# Redesigning a minibinder for a glutaredoxin domain-containing protein

The target is a glutaredoxin domain-containing protein from Bacillota.

Target sequence: MVTFYGSHICGGCREAKELFAQKGFSDFQFVEITESTDNLRAFLQLRDHREELRQAREAGMIGIPCFVREDGSITLEAADVLKEAGLGC

Starting binder sequence: MKRVKKKLKKFKKLASSGFMQDEYEIIKYLVKKAENDEEFDEEDVERLLDNLIDKTKKILKRMKANS

Modelled complex:
Amino acid sequence: MVTFYGSHICGGCREAKELFAQKGFSDFQFVEITESTDNLRAFLQLRDHREELRQAREAGMIGIPCFVREDGSITLEAADVLKEAGLGC
Amino acid sequence: MKRVKKKLKKFKKLASSGFMQDEYEIIKYLVKKAENDEEFDEEDVERLLDNLIDKTKKILKRMKANS
């Protein structure tokens, strides 16, 4: 199961959700970062500290969508998540 | 809250040409949440907003220097 940090406000997050639905991938938990202070803090711990988010920090971007794998590794690419799930093979 | 709203207006101006529009809409929503929900931490929102402003200003400067 992949943890999907994002927001309904973000166009890229909506596109990622649509792509996951098109490919039949549902093994993720969406975390809306605007829903609660706990959700925002959980994401900001990643954004403030993780190397995978450094480019977003330096670009003045929030850094969503952000996908956290079960082993704790991060990708910002929905395509990586789908490839790892074997969808389209 | 007046300080955070002033910063939000500043970021809106930086984002006005469609650059960083999703970031603006998200931070605007967070500011409204912090305003209406005392348990929503204004400090987290303000720190994020400060970073967005600072980095966007630097990037816009570099883009003008390179064009």

All structures here are computed, so every effect on binding is a prediction rather than a measurement.

## Y29H

With Y29H in helix 2, the mutant is expected to bind about as well as the starting design, which remains the incumbent. Tyrosine and histidine both rest against target I9 and T34, suggesting that the smaller ring covers this patch adequately.

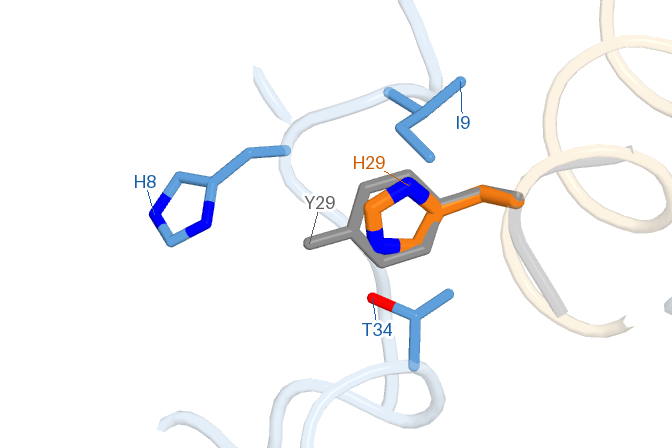
Y29H beside target H8, I9 and T34, with the old side chain in gray, the new one in orange and target residues in blue. In every panel, a dashed line is a polar contact in that particular model; only those that persist from model to model count as bonds in the text.

## L30F, D44H and I59D

Combining L30F, D44H and I59D is expected to make a far weaker binder. In the incumbent, L30 meets target T34 and L40, D44 forms a salt bridge with target R41, and I59 touches target A59. The mutant cannot be placed reliably on the target, so its contacts offer no way to assign blame.

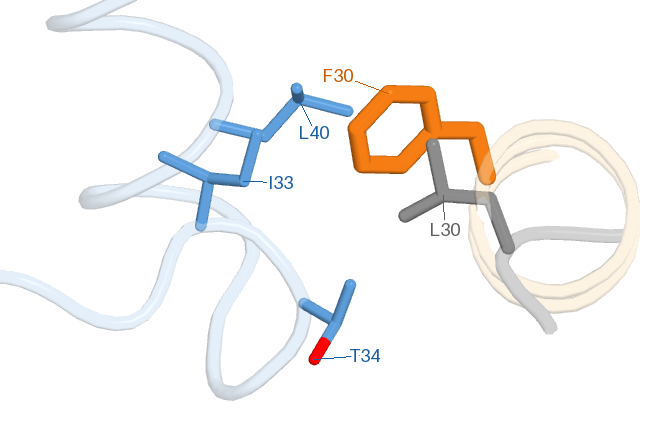
L30F with target I33, T34 and L40.

## I26Y, Y29F, L48Q and K55Y

The mutant carrying I26Y, Y29F, L48Q and K55Y is expected to be a much weaker binder. Binder I26 originally sits against target I9 and I62, and binder L48 against target L44 and R47. Added bulk or polarity could disturb these largely nonpolar contacts, but without a dependable model of the new complex, the cause stays open.

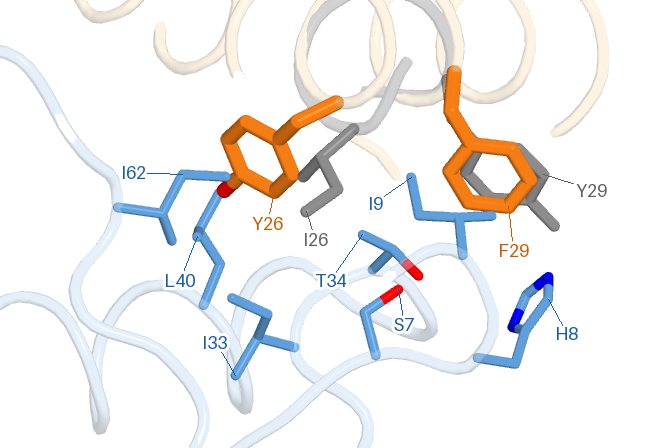
I26Y and Y29F among target residues including I9, T34 and I62.

## M20N, D22E and S67Q

A stronger binder is expected from M20N, D22E and S67Q, and this mutant becomes the incumbent. Binder M20, in a loop, lies against target G60 and M61, whereas asparagine hydrogen-bonds to the backbone of target A59 and G60. Its small amide suits a loop with accessible peptide groups.

In helix 2, binder E22 keeps aspartate's hydrogen bond to the target G11 backbone and, being one carbon longer, also reaches target C10. Binder position 67 makes no lasting contact either way. The first two substitutions are therefore the likelier contributors, although neither is tested alone.

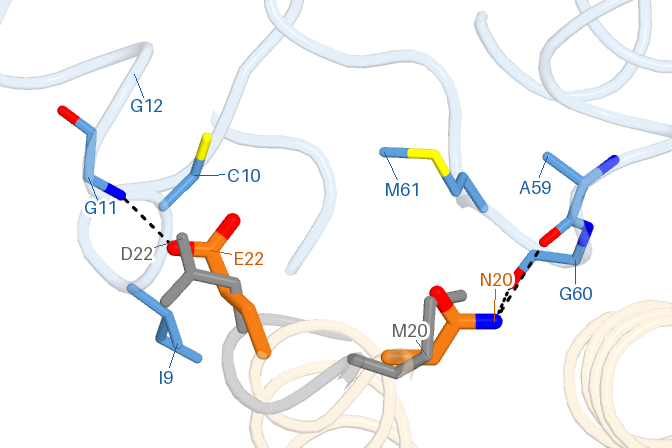
M20N and D22E with target residues including C10, G11, A59 and G60.

## N20T, F40T, V45I and L52Y

Together, N20T, F40T, V45I and L52Y are expected to give a far weaker binder than the incumbent. They replace the hydrogen-bonding asparagine, remove the ring that covers target S36, T37 and L40, and enlarge the residue facing target G60, M61 and I62. Binder V45 only grazes target L40. No trustworthy arrangement emerges for the mutant to show which change matters.

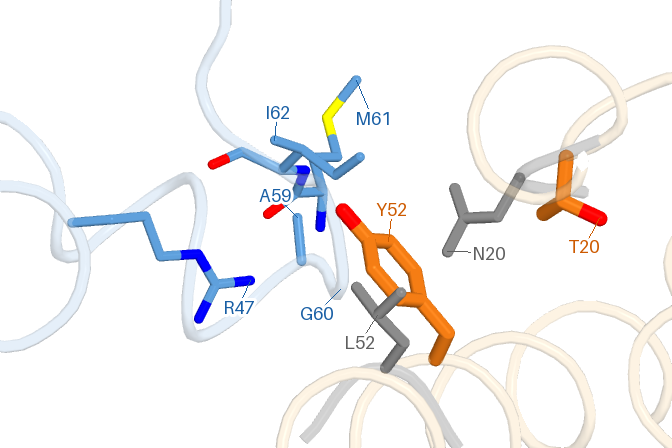
L52Y and N20T with target R47 and A59 through I62.

## D41S

The loop substitution D41S leaves predicted binding essentially unchanged and is not kept. Serine gives up a salt bridge to target R41, but its backbone still hydrogen-bonds to target T37, and it now also nestles against that residue. The charge pair seems dispensable, as salt bridges often are when water competes for both partners.

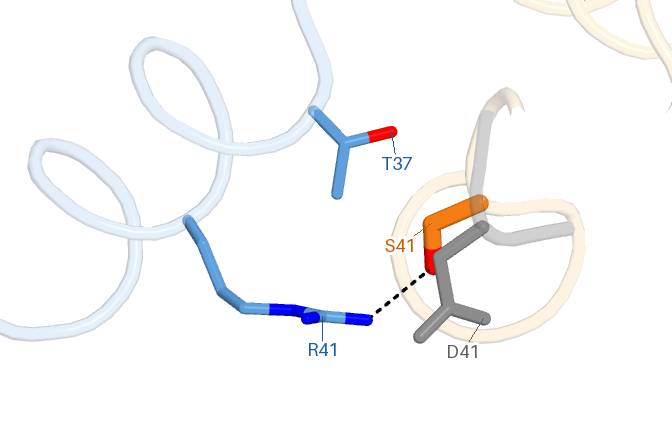
D41S with target T37 and R41.

## E22T, K33L, F40Q and V45F

With E22T, K33L, F40Q and V45F, the design is expected to be a much weaker binder. Binder T22 loses the hydrogen bond to target G11, L33 cannot make lysine's bond to the target E35 backbone, and Q40 only brushes target T37 and R41. Binder D41 also loses its hydrogen bond and salt bridge. The new F45 ring reaches target T37 and L40, but the gains apparently fall short of these scattered losses.

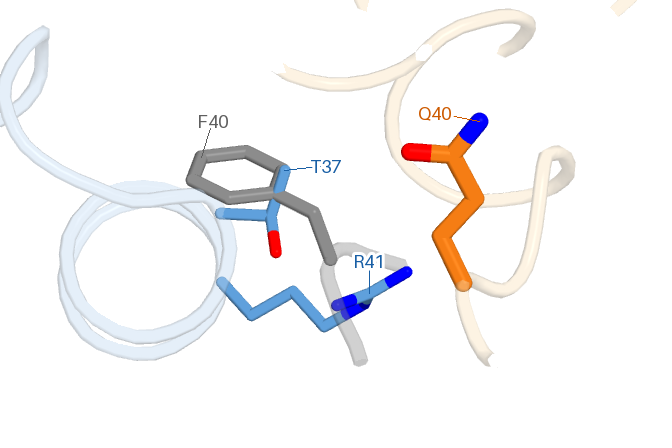
F40Q near target T37 and R41, with the old binder superimposed on the new pose.

## D44L

D44L, in helix 3, is expected to produce a stronger binder and is carried forward. The aspartate pairs with target R41 and touches target L44. Leucine surrenders the salt bridge and lies against target L40, R41 and L44. Elsewhere, binder E23 and K33 gain hydrogen bonds to the backbones of target I62 and T34, respectively.

An arginine need not call for an acidic partner. Its hydrocarbon stem, together with the two target leucines, offers a greasy surface that probably suits leucine better than a carboxylate, which is costly to withdraw from water.

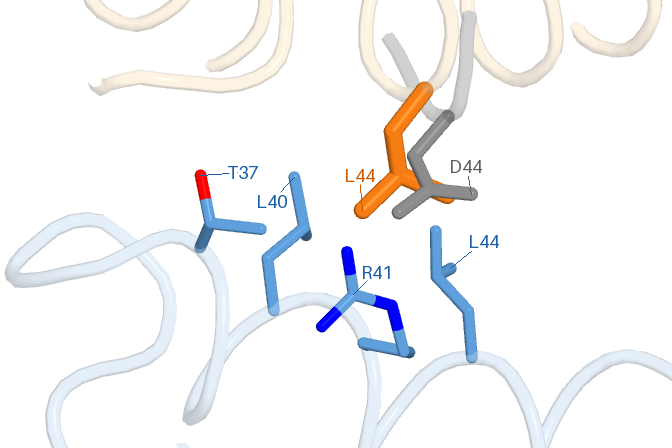
Binder D44L with target T37, L40, R41 and L44.

## L48Y

One helical turn farther along, L48Y is expected to make a far weaker binder. Tyrosine keeps leucine's contact with target L44 and adds target R47 and I62. However, binder N20 loses its hydrogen bond to target A59, while binder E23 loses its bond to target I62 and binder L52 parts from that same residue. The rigid ring may wedge its neighbors away from the target loop. A side chain can thus gain contacts at the expense of the whole interface.

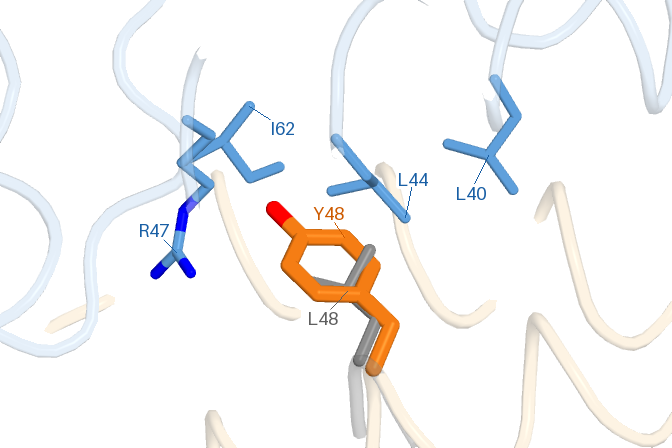
L48Y with target L40, L44, R47 and I62.

## E22L, D41W and L48E

A much weaker binder is also expected from E22L, D41W and L48E. Binder L22 cannot keep the hydrogen bond to target G11, and W41 trades polar bonds for contact with target E35, S36 and T37. Binder E48 gains a salt bridge to target R47, but neither it nor binder L44 now touches target L44. Lost hydrogen bonds and lost nonpolar coverage could both contribute.

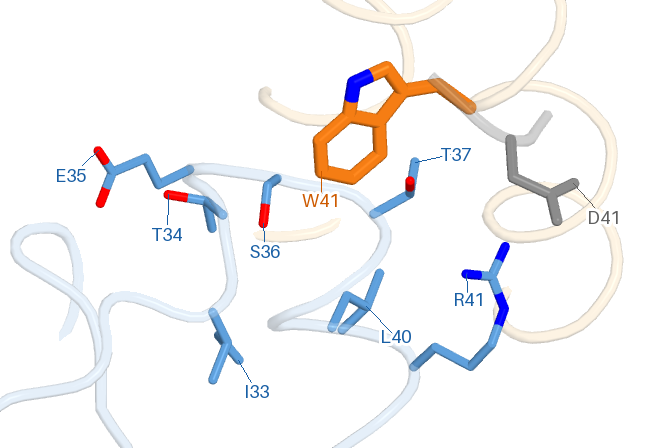
D41W with target residues including E35, S36, T37 and R41.

## E39T, F40Y and K55Q

The E39T, F40Y and K55Q mutant is expected to bind far more weakly, a result its contacts do not readily explain. Binder position 39 stays marginal, and Y40 retains target S36 and T37 while adding a hydrogen bond to the target T34 backbone. Binder Q55 loses lysine's salt bridge to target E58 but still touches that residue.

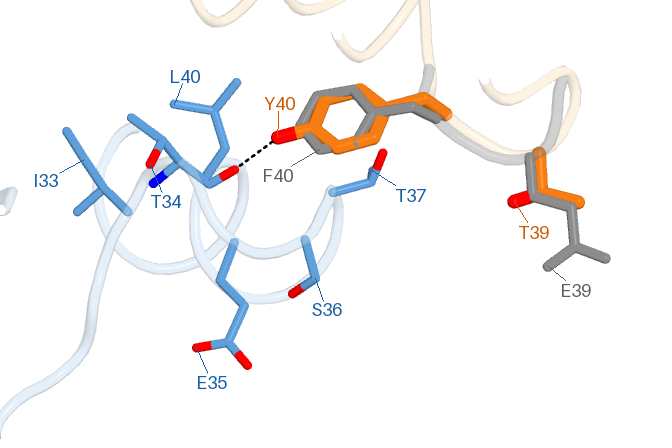
F40Y and E39T with target residues including T34, S36 and T37.

## N20F, I26P, L44P and L52V

N20F, I26P, L44P and L52V yield what is expected to be a far weaker binder. Binder F20 loses asparagine's hydrogen bonds, and the shorter V52 no longer reaches target M61 or I62. Both prolines still touch the target, but proline lacks the backbone NH that a helix relies on, so helices 2 and 3 may be strained as well.

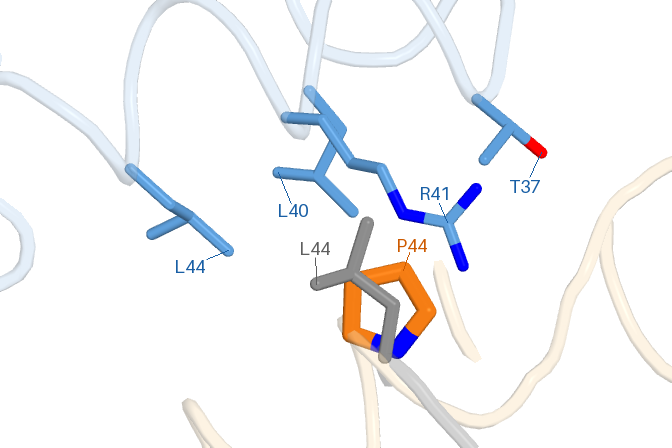
Binder L44P with target T37, L40, R41 and L44.

## E35D, D41S, K55Q and I59A

The mutant with E35D, D41S, K55Q and I59A is expected to be a stronger binder, and all four substitutions enter the incumbent. Binder position 35 has no persistent contact, and S41 holds target T37 without the salt bridge to target R41. In helix 3, position 55 shifts from target E58 and G60 to target R57, while the new alanine still touches target A59. Binder R62 gains a hydrogen bond to the target E58 backbone.

Smaller side chains may let this end of the helix settle better, but no single substitution can be credited. K55Q also appears in an earlier mutant predicted to bind far more weakly, which shows how little a combined result says about each part.

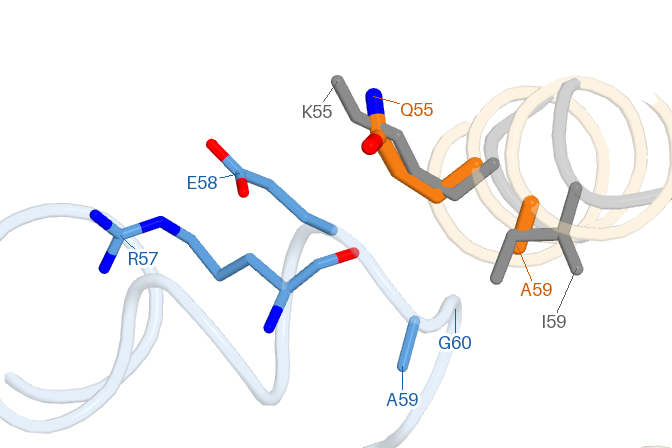
K55Q and I59A with target R57, E58, A59 and G60.

## L30I, L48R and R62Q

Introducing L30I, L48R and R62Q is expected to give a much weaker binder. The substitutions alter the leucine against target T34 and L40, put a positive charge near target L44 and R47, and replace the arginine bonded to target E58. Any of these could hurt, but the modeled complex is too uncertain to tell.

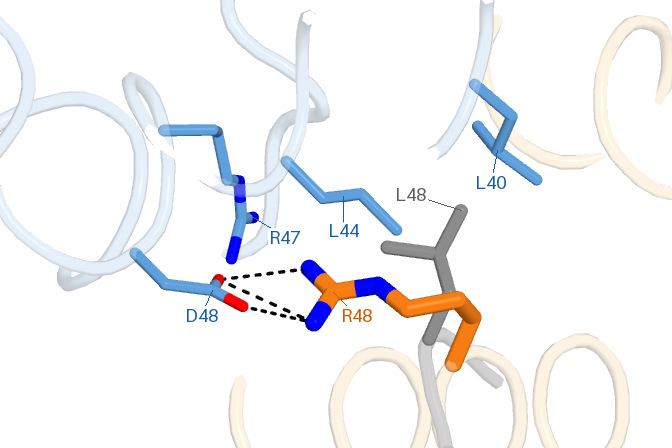
L48R with target L40, L44, R47 and D48.

## Y29H, F40I, V45I and R62K

Y29H, F40I, V45I and R62K add up to a weaker predicted binder. Binder H29 again preserves tyrosine's contacts. Binder F40 spans target T34, S36, T37 and L40, of which isoleucine keeps only S36, and neither I45 nor K62 of the binder engages the target consistently. The missing ring and arginine hydrogen bond are plausible causes, apparently not offset by new bonds from the binder E39 backbone to target T37.

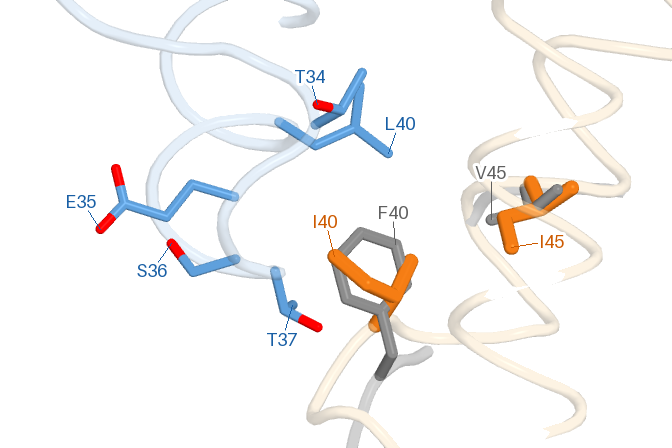
F40I and V45I with target T34 through T37 and L40.

## N20L, E23D, F40A and L52H

With N20L, E23D, F40A and L52H, a far weaker binder is expected. Binder D23 keeps glutamate's contacts, and H52 adds hydrogen bonds to target R47 and the backbone of target M61 and I62. Against that, binder L20 loses asparagine's bonds, A40 loses steady contact altogether, and L48 leaves target L44. These losses, perhaps with the cost of burying a polar histidine, seem to dominate.

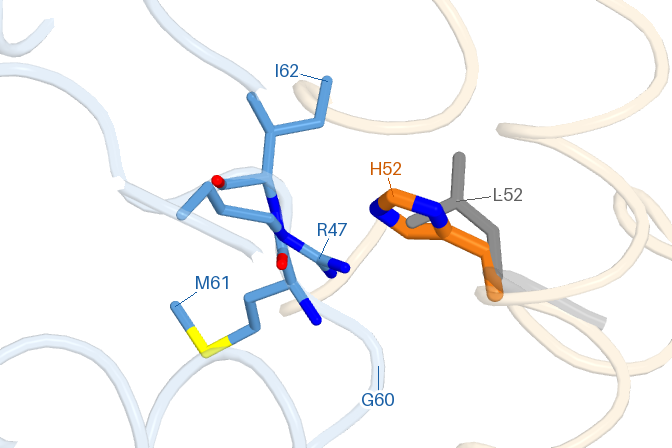
L52H with target R47, G60, M61 and I62.

## L48M

L48M is expected to make the binder neither stronger nor weaker, so leucine stays. Methionine keeps the contact with target L44 and extends to target L40 and I62. Being flexible and nonpolar, it probably adapts to a space that tyrosine disrupts, although the extra reach brings no clear benefit.

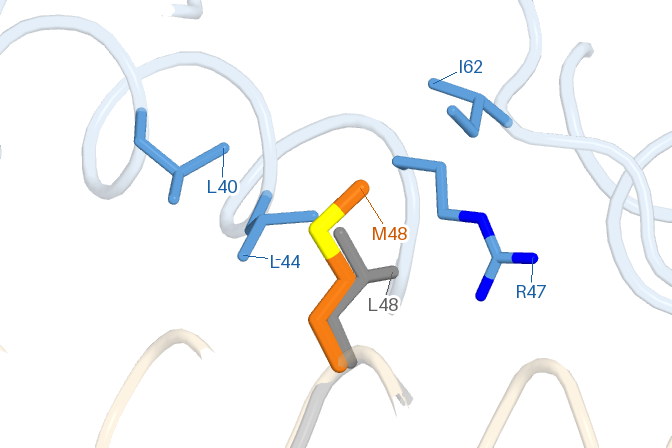
L48M with target L40, L44, R47 and I62.

## F40S

On its own, F40S is expected to give a weaker binder, and the incumbent stands. Where phenylalanine covers target T34, S36, T37 and L40, serine only skims T37. Hydrogen bonds from binder K33 to target T34 and from binder S41 to target T37 also disappear. This suggests that the ring both covers the surface and steadies its neighbors.

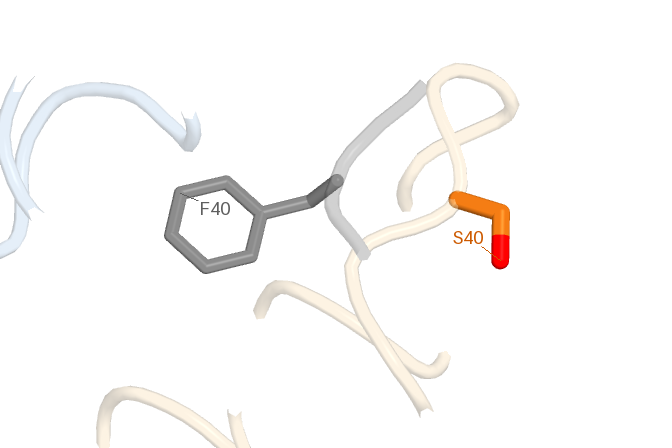
F40S, with the old binder superimposed on the new pose and no target residues drawn.

## The resulting design

The best design carries M20N, D22E, E35D, D41S, D44L, K55Q, I59A and S67Q. It is expected to be a much stronger binder than the starting design, and its interface is modeled with confidence.

Final binder sequence: MKRVKKKLKKFKKLASSGFNQEEYEIIKYLVKKADNDEEFSEELVERLLDNLIDQTKKALKRMKANQ

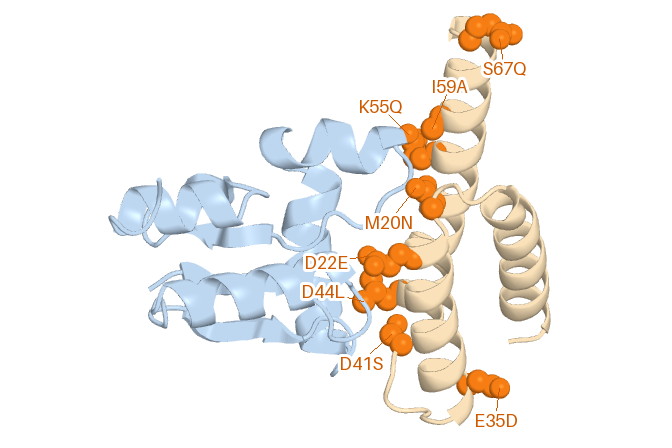
The final complex, with the target in pale blue, the binder in pale orange and side chains that differ from the start as orange spheres.

## What this target wants from a binder

The predictions favor a nonpolar center, with binder I26, L30 and L52 covering target I9, L40 and I62. Leucine at binder position 44, against target L40, R41 and L44, is the one gain isolated by a single substitution. Binder position 48 accepts leucine or methionine, position 29 accepts tyrosine or histidine, and position 40 does best with phenylalanine, since every mutant replacing it fares worse.

Around this center, the favored design directs polar side chains at the target's backbone: binder N20 to target A59 and G60, E22 to target G11, E23 to target I62, K33 to target T34 and E35, and R62 to target E58. Binder S41, Q55 and A59 also fit, though much of the evidence for these outer positions comes from combined substitutions. Salt bridges to target R41 appear unnecessary.

The predictions argue most directly against tyrosine at binder position 48 and serine at position 40. Less directly, they discourage polar or charged residues at position 48, prolines within the helices, and new contacts that come at the cost of existing hydrogen bonds to the target's backbone.